How does an antibody grip a surface where charged side chains, aromatic rings and exposed backbone lie side by side? Each polar group it covers gives up water and needs a new partner. This is the problem posed by a site on the aspartate 1-decarboxylase domain protein from Enterococcus.

Target sequence: MKKLHKILQKASVEFYETFYGSIDYKLLDAAQFKEFERKINLRYCCTDPEKNISIYEVYDERFADVYIGKKG

Starting antibody Fv: VH: QVQLVQSGAEMKKPGASVKVSCKASGYTSTNYRIHWVRQAPGQGLEWMGWINIKRGFLNYAQKFQDWVTMTRDTSINTAYMELRLRSDDTAVYYCARETYEGRKPLVDDWGQGTLVTVSS VL: DIQMTQSPSFLSASVGDRVTITCRASQGVGDELAWYQQKPGKAPKLLIYAADRLHRGVPSRFGGSGSGTEFTLTISSLQPEDFATYYCQQDHNSIATFGPGTKVEIK

A model of the two together, with the target as the first chain:
């Protein structure tokens, strides 16, 4: 868990805007995303087609307010 | 004990709006999706969309995209679905909660349903 | 949105029979498919999620299989309480669609 918190602390914050609202998310590279995916329930939410970033909800009480984006 | 309690039945005319509420109780988190599903008399289930109560992000079925408004109030753990009614919108409207088990999503908690009757 | 079909639309069977219901998606949905049972006047009840996982409290006579575009729900030995309508639902990419339903009557 300590490693995952450090990844989030250093990650850039990005925004995805839609007609229905916006979300902010932490942008992760593939290796960082895989670290989360191994331990944390992630639910695919949507893909920003302009940035080609897939955005996931985090279903874990330790990270309840975080969305994460997977670069690439 | 966890449960979803919906607002009561509504009788409406075409052109009126209805706002159905779905209050979640017994849950320790607000970071989950509430789905809205309707069923016209004698017909099948029709998925309308979901909303995340904590963050307010949502998706609609294409059919409902400009017609239905889903909102929430995180402070009372309640989701809302609002619809401008036409004569063919008579249905029971359900809310349901999505959760995870074994790293897979599932929808296992359903509200009791809210009958909305549209009559001219 | 992904379109779902079910077959048969209706079936009649005896207690003890093996019942199979098929669900098809217009495009691949991986294992992102659930099965629901609904009795008249009641909310749907989850039976199977992730194509083949039996939900807690659901009798072991229910089973699911399939992936991609074709899925089946099987009731290995039909019981009187199993008369109901059965729906599949896909949720690929967080956009869900229900199948049209299969009504099961007990002879």
């Amino acid at each position: 868990m300590k490693k995952l918190h450090k990844i989030l602390q250093k990650a850039s914050v990005e925004f995805y805007e839609t007609f229905y609202g916006s979300i902010d998310y932490k942008l992760l590279d593939a290796a960082q995303f895989k670290e989360f995916e191994r331990k944390i329930n992630l639910r695919y939410c949507c893909t920003d087609p302009e940035k080609n970033i897939s955005i996931y909800e985090v279903y874990d009480e330790r990270f309840a307010d975080v969305y994460i984006g997977k670069k690439g | 004990q966890v449960q979803l309690v919906q607002s009561g039945a509504e009788m409406k005319k075409p052109g009126a709006s209805v706002k159905v509420s779905c209050k979640a109780s017994g849950y320790t988190s607000t970071n989950y999706r509430i789905h809205w599903v309707r069923q016209a008399p004698g017909q099948g289930l029709e998925w309308m969309g979901w909303i995340n109560i904590k963050r307010g992000f949502l998706n609609y079925a294409q059919k409902f995209q400009d017609w239905v408004t889903m909102t929430r109030d995180t402070s009372i753990n309640t989701a809302y679905m609002e619809l401008r009614l036409r004569s063919d919108d008579t249905a029971v409207y359900y809310c349901a909660r999505e959760t995870y088990e074994g790293r897979k999503p599932l929808v296992d908690d359903w509200g009791q349903g809210t009958l909305v009757t549209v009559s001219s | 949105d992904i379109q779902m079909t079910q077959s048969p639309s209706f079936l009649s069977a005896s207690v003890g029979d093996r019942v199979t219901i098929t669900c098809r998606a217009s495009q691949g949905v991986g294992d992102e498919l659930a099965w629901y049972q609904q009795k008249p006047g009641k909310a749907p009840k989850l039976l199977i999620y992730a194509a083949d996982r039996l939900h807690r409290g659901v009798p072991s006579r229910f089973g699911g299989s399939g992936s991609g575009t074709e899925f089946t729900l099987t009731i290995s030995s039909l019981q009187p309480e199993d008369f109901a309508t059965y729906y599949c639902q896909q949720d690929h990419n967080s956009i869900a669609t229900f199948g049209p339903g299969t009504k099961v009557e007990i002879k």

All structures and binding effects here come from computation, not measurement. Binder residues are marked HC (heavy chain) or LC (light chain), unmarked residues are the target's, and numbering is sequential along each chain. Each step mutates the template, the best design so far.

## Step 1: HC 52 and 103

Problem: HC Asn52 hydrogen-bonds to Glu57, and HC Arg103 to the backbone of Glu37 and Ile40. What do HC p.Asn52Trp and HC p.Arg103Leu do?

Solution: The variant is predicted to bind much more weakly and cannot be placed reliably. Added bulk and lost hydrogen bonds may both contribute.

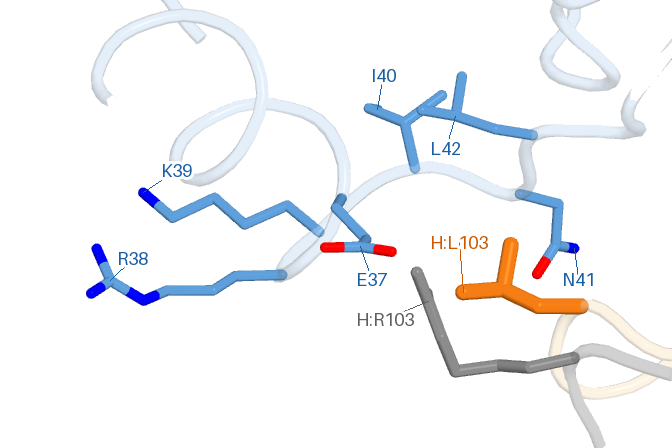
HC p.Arg103Leu, overlaid on the template's pose near Glu37 to Leu42, with the old side chain gray, the new orange and target residues blue. These views use one predicted model apiece and draw its polar contacts as dashes; the text counts only contacts that most of the models share.

## Step 2: Three arginines

Problem: HC Arg33 and HC Arg55 form salt bridges with Glu57 and Asp24 respectively, while HC Arg103 bonds to target backbone. What follows from HC p.Arg33Tyr, HC p.Arg55Pro and HC p.Arg103Gln?

Solution: The predicted effect is negative, and the pose uncertain. Removing positive partners for the target's carboxylates is a plausible cause.

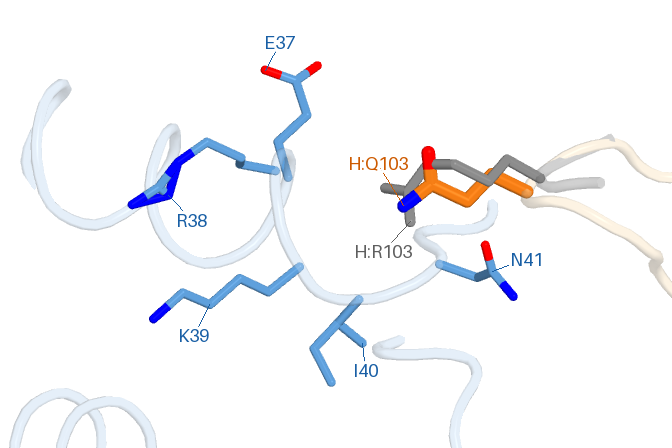
HC p.Arg103Gln near Glu37 to Asn41.

## Step 3: LC 91 and 93

Problem: LC Asp91 pairs with Arg43, and LC Asn93 rests against Tyr44. How do LC p.Asp91Gln and LC p.Asn93Leu fare?

Solution: Predicted binding is about the same, so the template stays. Glutamine hydrogen-bonds to Arg43 and leucine still meets Tyr44, apparently serving as adequate substitutes.

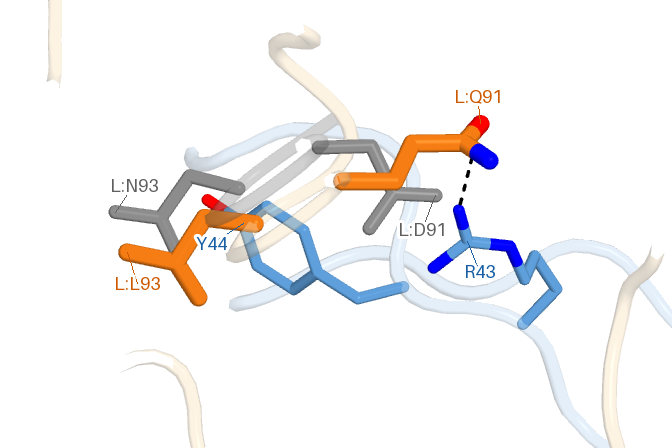
LC p.Asp91Gln and LC p.Asn93Leu with Arg43 and Tyr44.

## Step 4: HC 32

Problem: HC Tyr32 only grazes Tyr59. Does HC p.Tyr32His matter?

Solution: The mutation is computed to be neutral and is not kept. Histidine also just brushes Tyr59, so little seems at stake.

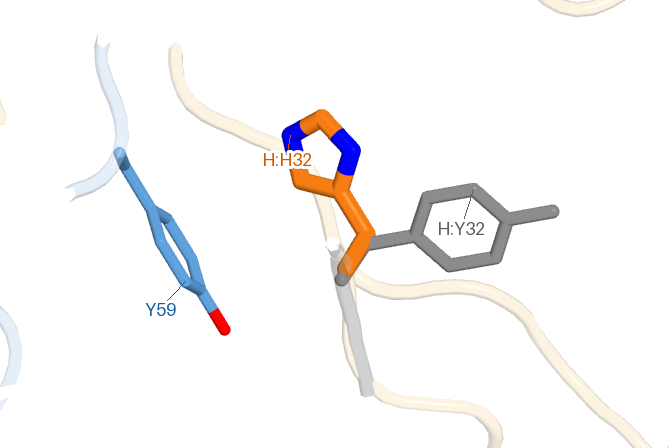
HC p.Tyr32His beside Tyr59.

## Step 5: HC 29, 31 and 98

Problem: HC Ser29 hydrogen-bonds to Glu61, and HC Asn31 to the Val58 backbone. HC Glu98 pairs with Arg43 and bonds to Tyr59. What about HC p.Ser29Tyr, HC p.Asn31Leu and HC p.Glu98Leu?

Solution: Together they are predicted to weaken binding greatly, leaving no trustworthy pose. The lost salt bridge is a suspect, though it is not tested alone.

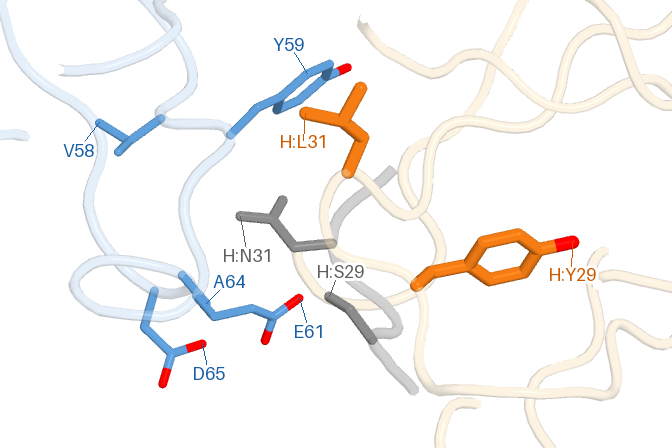
HC p.Ser29Tyr and HC p.Asn31Leu, overlaid on the template's pose near Val58, Tyr59 and Glu61.

## Step 6: HC 55 and 100

Problem: HC Arg55 contacts Asp24, Asp65 and Tyr67, while HC Tyr100 lies against Asn41, Arg43 and Tyr59. What happens with HC p.Arg55Ser and HC p.Tyr100Asn?

Solution: Predicted binding hardly moves, and the template stands. Serine hydrogen-bonds to Tyr67, asparagine to Asn41, and LC Ser94 now to Arg43. These bonds may offset the losses.

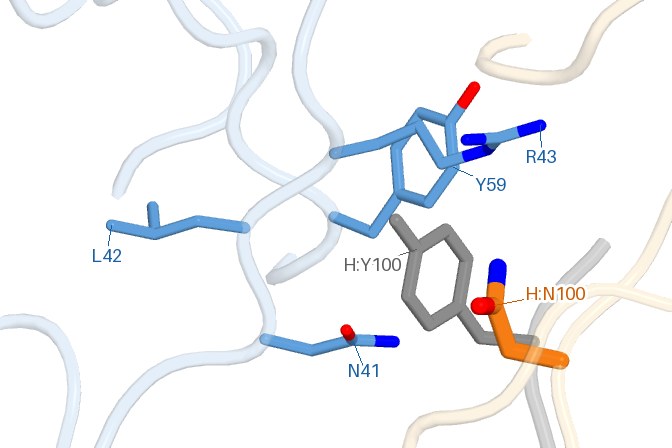
HC p.Tyr100Asn with Asn41, Leu42, Arg43 and Tyr59.

## Step 7: LC 94

Problem: LC Ser94 hydrogen-bonds to the Tyr44 backbone. What does LC p.Ser94Ile do?

Solution: This single mutation is computed to be highly unfavorable, and no dependable complex emerges. Isoleucine lacks the hydroxyl, and its branched side chain probably crowds the target strand.

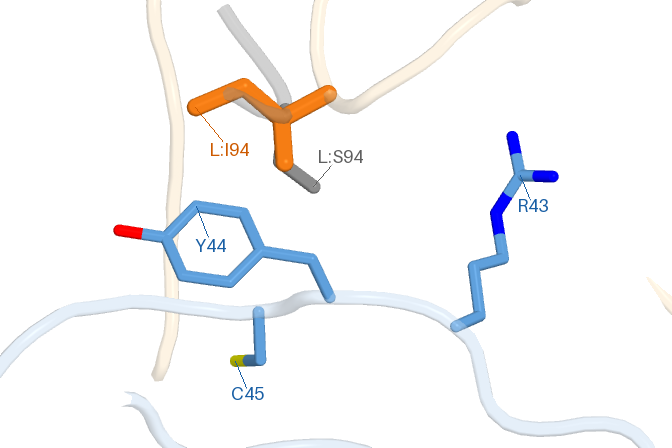
LC p.Ser94Ile beside Arg43, Tyr44 and Cys45.

## Step 8: Two asparagines

Problem: HC Asn59 scarcely reaches Cys45, and LC Asn93 leans on Tyr44. How do HC p.Asn59Met and LC p.Asn93Met fare?

Solution: The variant is predicted to bind more tightly and becomes the template. Both methionines keep the old contacts, while HC Arg103 gains a bond to Asn41 and HC Tyr100 loses one to Leu42. Flexible, nonpolar methionine may suit the Tyr44 ring, but neither mutation can be credited alone.

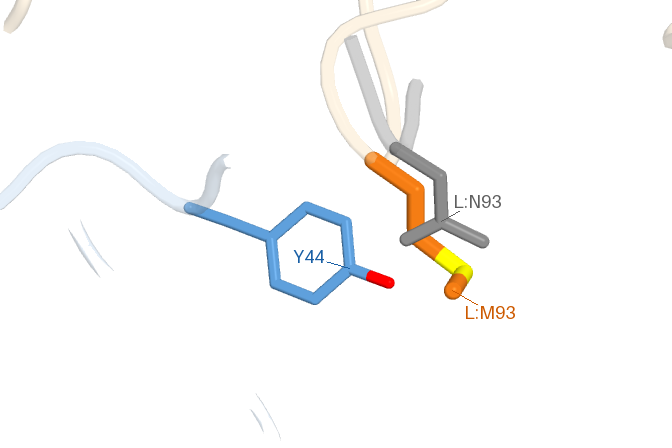
LC p.Asn93Met beside Tyr44.

## Step 9: HC 31

Problem: HC Asn31 now touches Ala64 and hydrogen-bonds to the backbone of Val58 and Ala64. What comes of HC p.Asn31Val?

Solution: The predicted effect is positive, and the mutation is kept. Valine makes no lasting target contact, but HC Thr30 gains hydrogen bonds to Glu61 and HC Tyr32 settles against Tyr59. The benefit may come from a repositioned loop.

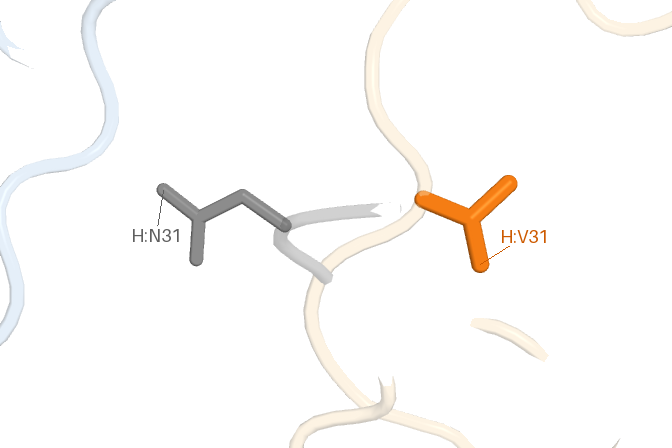
HC p.Asn31Val, with the previous binder overlaid on the new pose.

## Step 10: HC 32, 54 and 104

Problem: HC Tyr32 contacts Tyr59 and the Asp60 backbone, HC Lys54 touches Asp65, and HC Lys104 has no regular target partner. What about HC p.Tyr32His, HC p.Lys54Arg and HC p.Lys104Glu?

Solution: The trio is predicted to strengthen binding and enters the template. Histidine lies against Tyr59 and Ala64, arginine forms a salt bridge with Asp65, and glutamate stays unengaged. That bridge may explain the gain, although histidine's neutral result in step 4 comes from a different template.

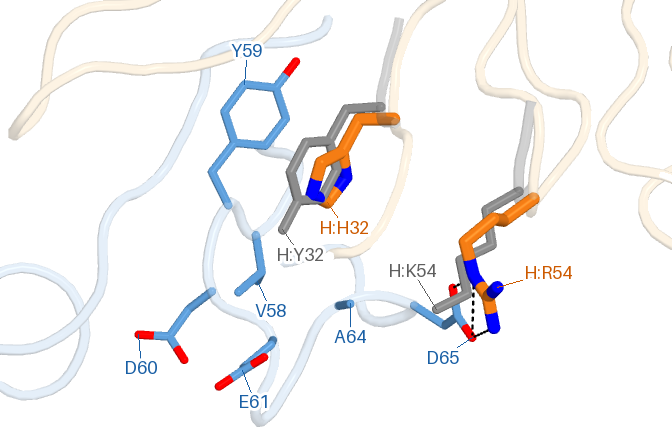
HC p.Tyr32His and HC p.Lys54Arg near Tyr59, Asp60, Ala64 and Asp65.

## Step 11: HC 57, 100 and 103

Problem: HC Phe57 covers Tyr16, Gly21 to Ile23, Cys45 and Cys46. HC Tyr100 holds Tyr59, and HC Arg103 bonds to the backbone of Glu37, Arg38 and Ile40. What do HC p.Phe57Met, HC p.Tyr100Pro and HC p.Arg103Gly do?

Solution: They are computed to be strongly unfavorable. Methionine reaches Tyr16, Ile23 and Tyr67 but misses the cysteines, proline meets Tyr59 without hydrogen bonding, and glycine makes only glancing contact. The losses probably add up.

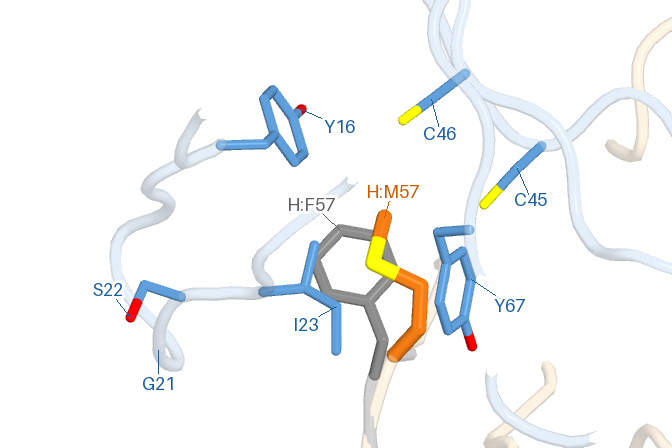
HC p.Phe57Met among Tyr16, Ile23, Cys45, Cys46 and Tyr67.

## Step 12: HC 50 and 100, LC 94

Problem: HC Trp50 sits against Cys45, while HC Tyr100 and LC Ser94 bond to the backbone of Tyr59 and Tyr44 respectively. What follows from HC p.Trp50Tyr, HC p.Tyr100Ser and LC p.Ser94Leu?

Solution: This design is predicted to bind far more weakly, with its placement unresolved. Step 7 suggests that replacing LC Ser94 with a bulky nonpolar residue could be enough.

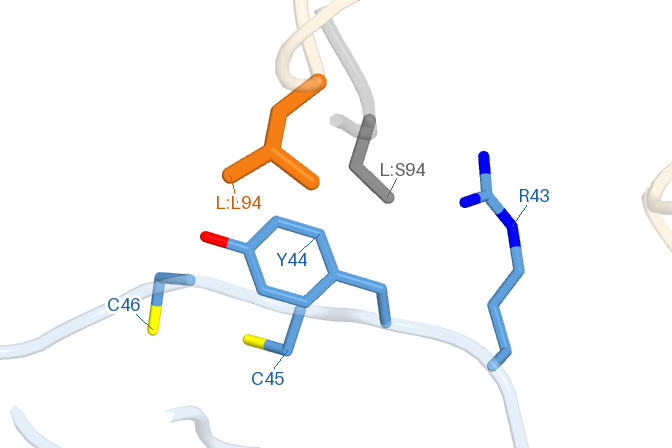
LC p.Ser94Leu near Arg43 to Cys46.

## Step 13: HC 102 and 103

Problem: The HC Gly102 backbone bonds to Asn41, and HC Arg103 engages the end of the neighboring target helix. How do HC p.Gly102Asp and HC p.Arg103Asn fare?

Solution: The predicted effect is strongly negative. Aspartate finds no stable partner, and asparagine merely skims Asn41, probably too short to reach the helix backbone.

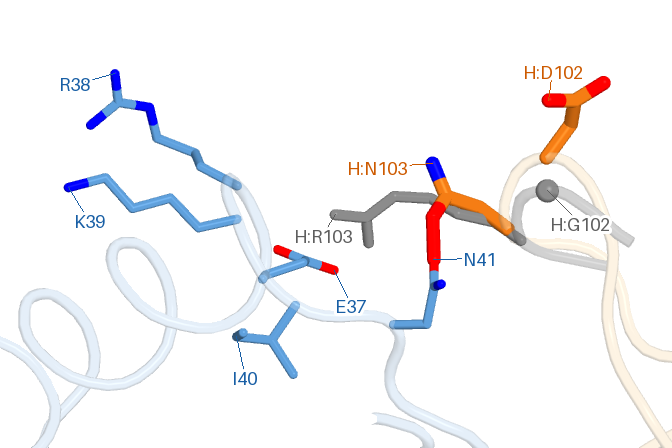
HC p.Gly102Asp and HC p.Arg103Asn near Glu37 to Asn41.

## Step 14: HC 103, LC 91

Problem: HC Arg103 bonds to that helix end, and LC Asp91 pairs with Arg43. What happens with HC p.Arg103Asp and LC p.Asp91His?

Solution: The pair is predicted to weaken binding sharply. Aspartate touches Asn41 without the backbone bonds, and histidine hardly reaches Arg43. A carboxylate cannot donate hydrogen bonds to carbonyls, which likely explains part of the loss.

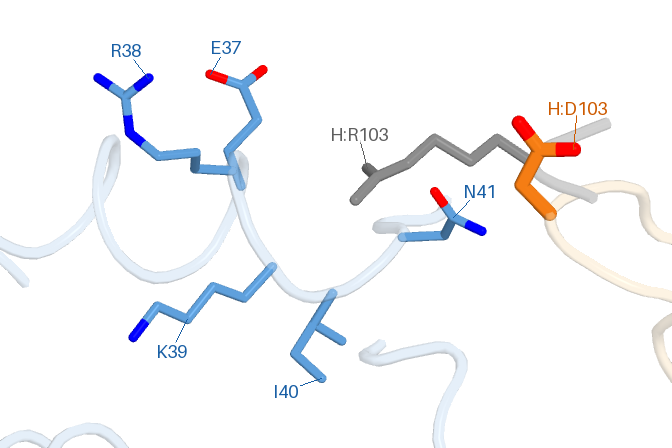
HC p.Arg103Asp near Glu37 to Asn41.

## Step 15: HC 98, LC 93

Problem: HC Glu98 engages Arg43 and Tyr59, and LC Met93 rests on Tyr44. What do HC p.Glu98Ile and LC p.Met93Phe do?

Solution: They are computed to be very unfavorable, and the pose is unreliable. As in step 5, Arg43 loses an acidic partner, though the rigid new ring may also contribute.

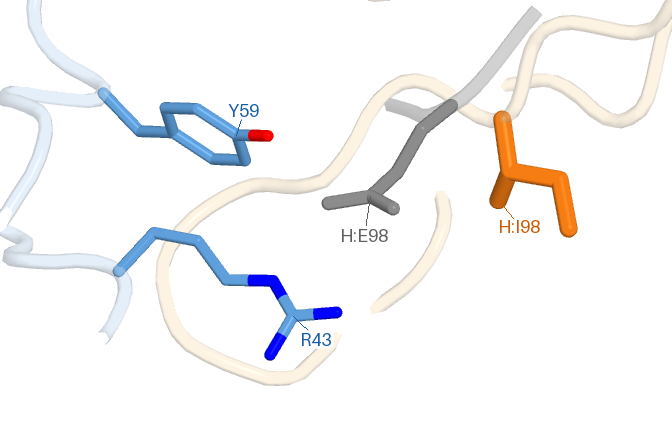
HC p.Glu98Ile, overlaid on the template's pose near Arg43 and Tyr59.

## What the target wants

The best design is the template from step 10, predicted to bind far more tightly than the start. It carries HC p.Asn31Val, HC p.Tyr32His, HC p.Lys54Arg, HC p.Asn59Met, HC p.Lys104Glu and LC p.Asn93Met.

Final sequence: VH: QVQLVQSGAEMKKPGASVKVSCKASGYTSTVHRIHWVRQAPGQGLEWMGWINIRRGFLMYAQKFQDWVTMTRDTSINTAYMELRLRSDDTAVYYCARETYEGREPLVDDWGQGTLVTVSS VL: DIQMTQSPSFLSASVGDRVTITCRASQGVGDELAWYQQKPGKAPKLLIYAADRLHRGVPSRFGGSGSGTEFTLTISSLQPEDFATYYCQQDHMSIATFGPGTKVEIK

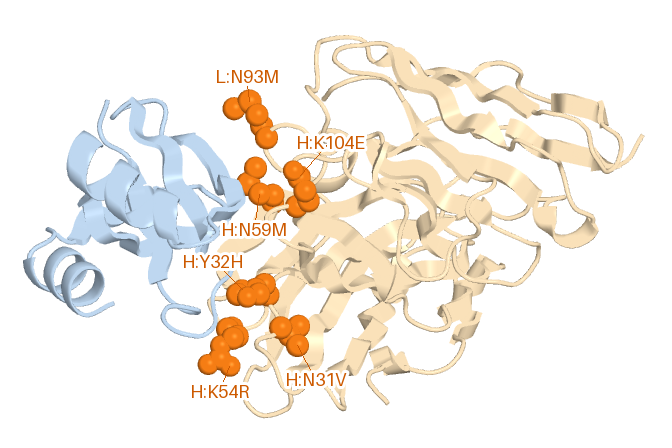
The final complex, with the target pale blue, the binder pale orange and mutated side chains as orange spheres.

The predictions favor matched charges: acids at HC 98 and LC 91 around Arg43, and arginines at HC 33 and HC 54 facing Glu57 and Asp65. They also favor partners for exposed backbone, with a small hydroxyl side chain at LC 94 and a long hydrogen-bond donor at HC 103. Aromatic rings at HC 50 and HC 57 cover the patch around Cys45, methionine at LC 93 meets Tyr44, and valine is preferred to asparagine at HC 31.

Some polar replacements appear tolerated, including glutamine at LC 91 and smaller residues at HC 55 and HC 100. The predictions argue against nonpolar bulk at LC 94 and, on the evidence of combined mutations only, against hydrophobic residues at HC 98 or giving up arginine at HC 103.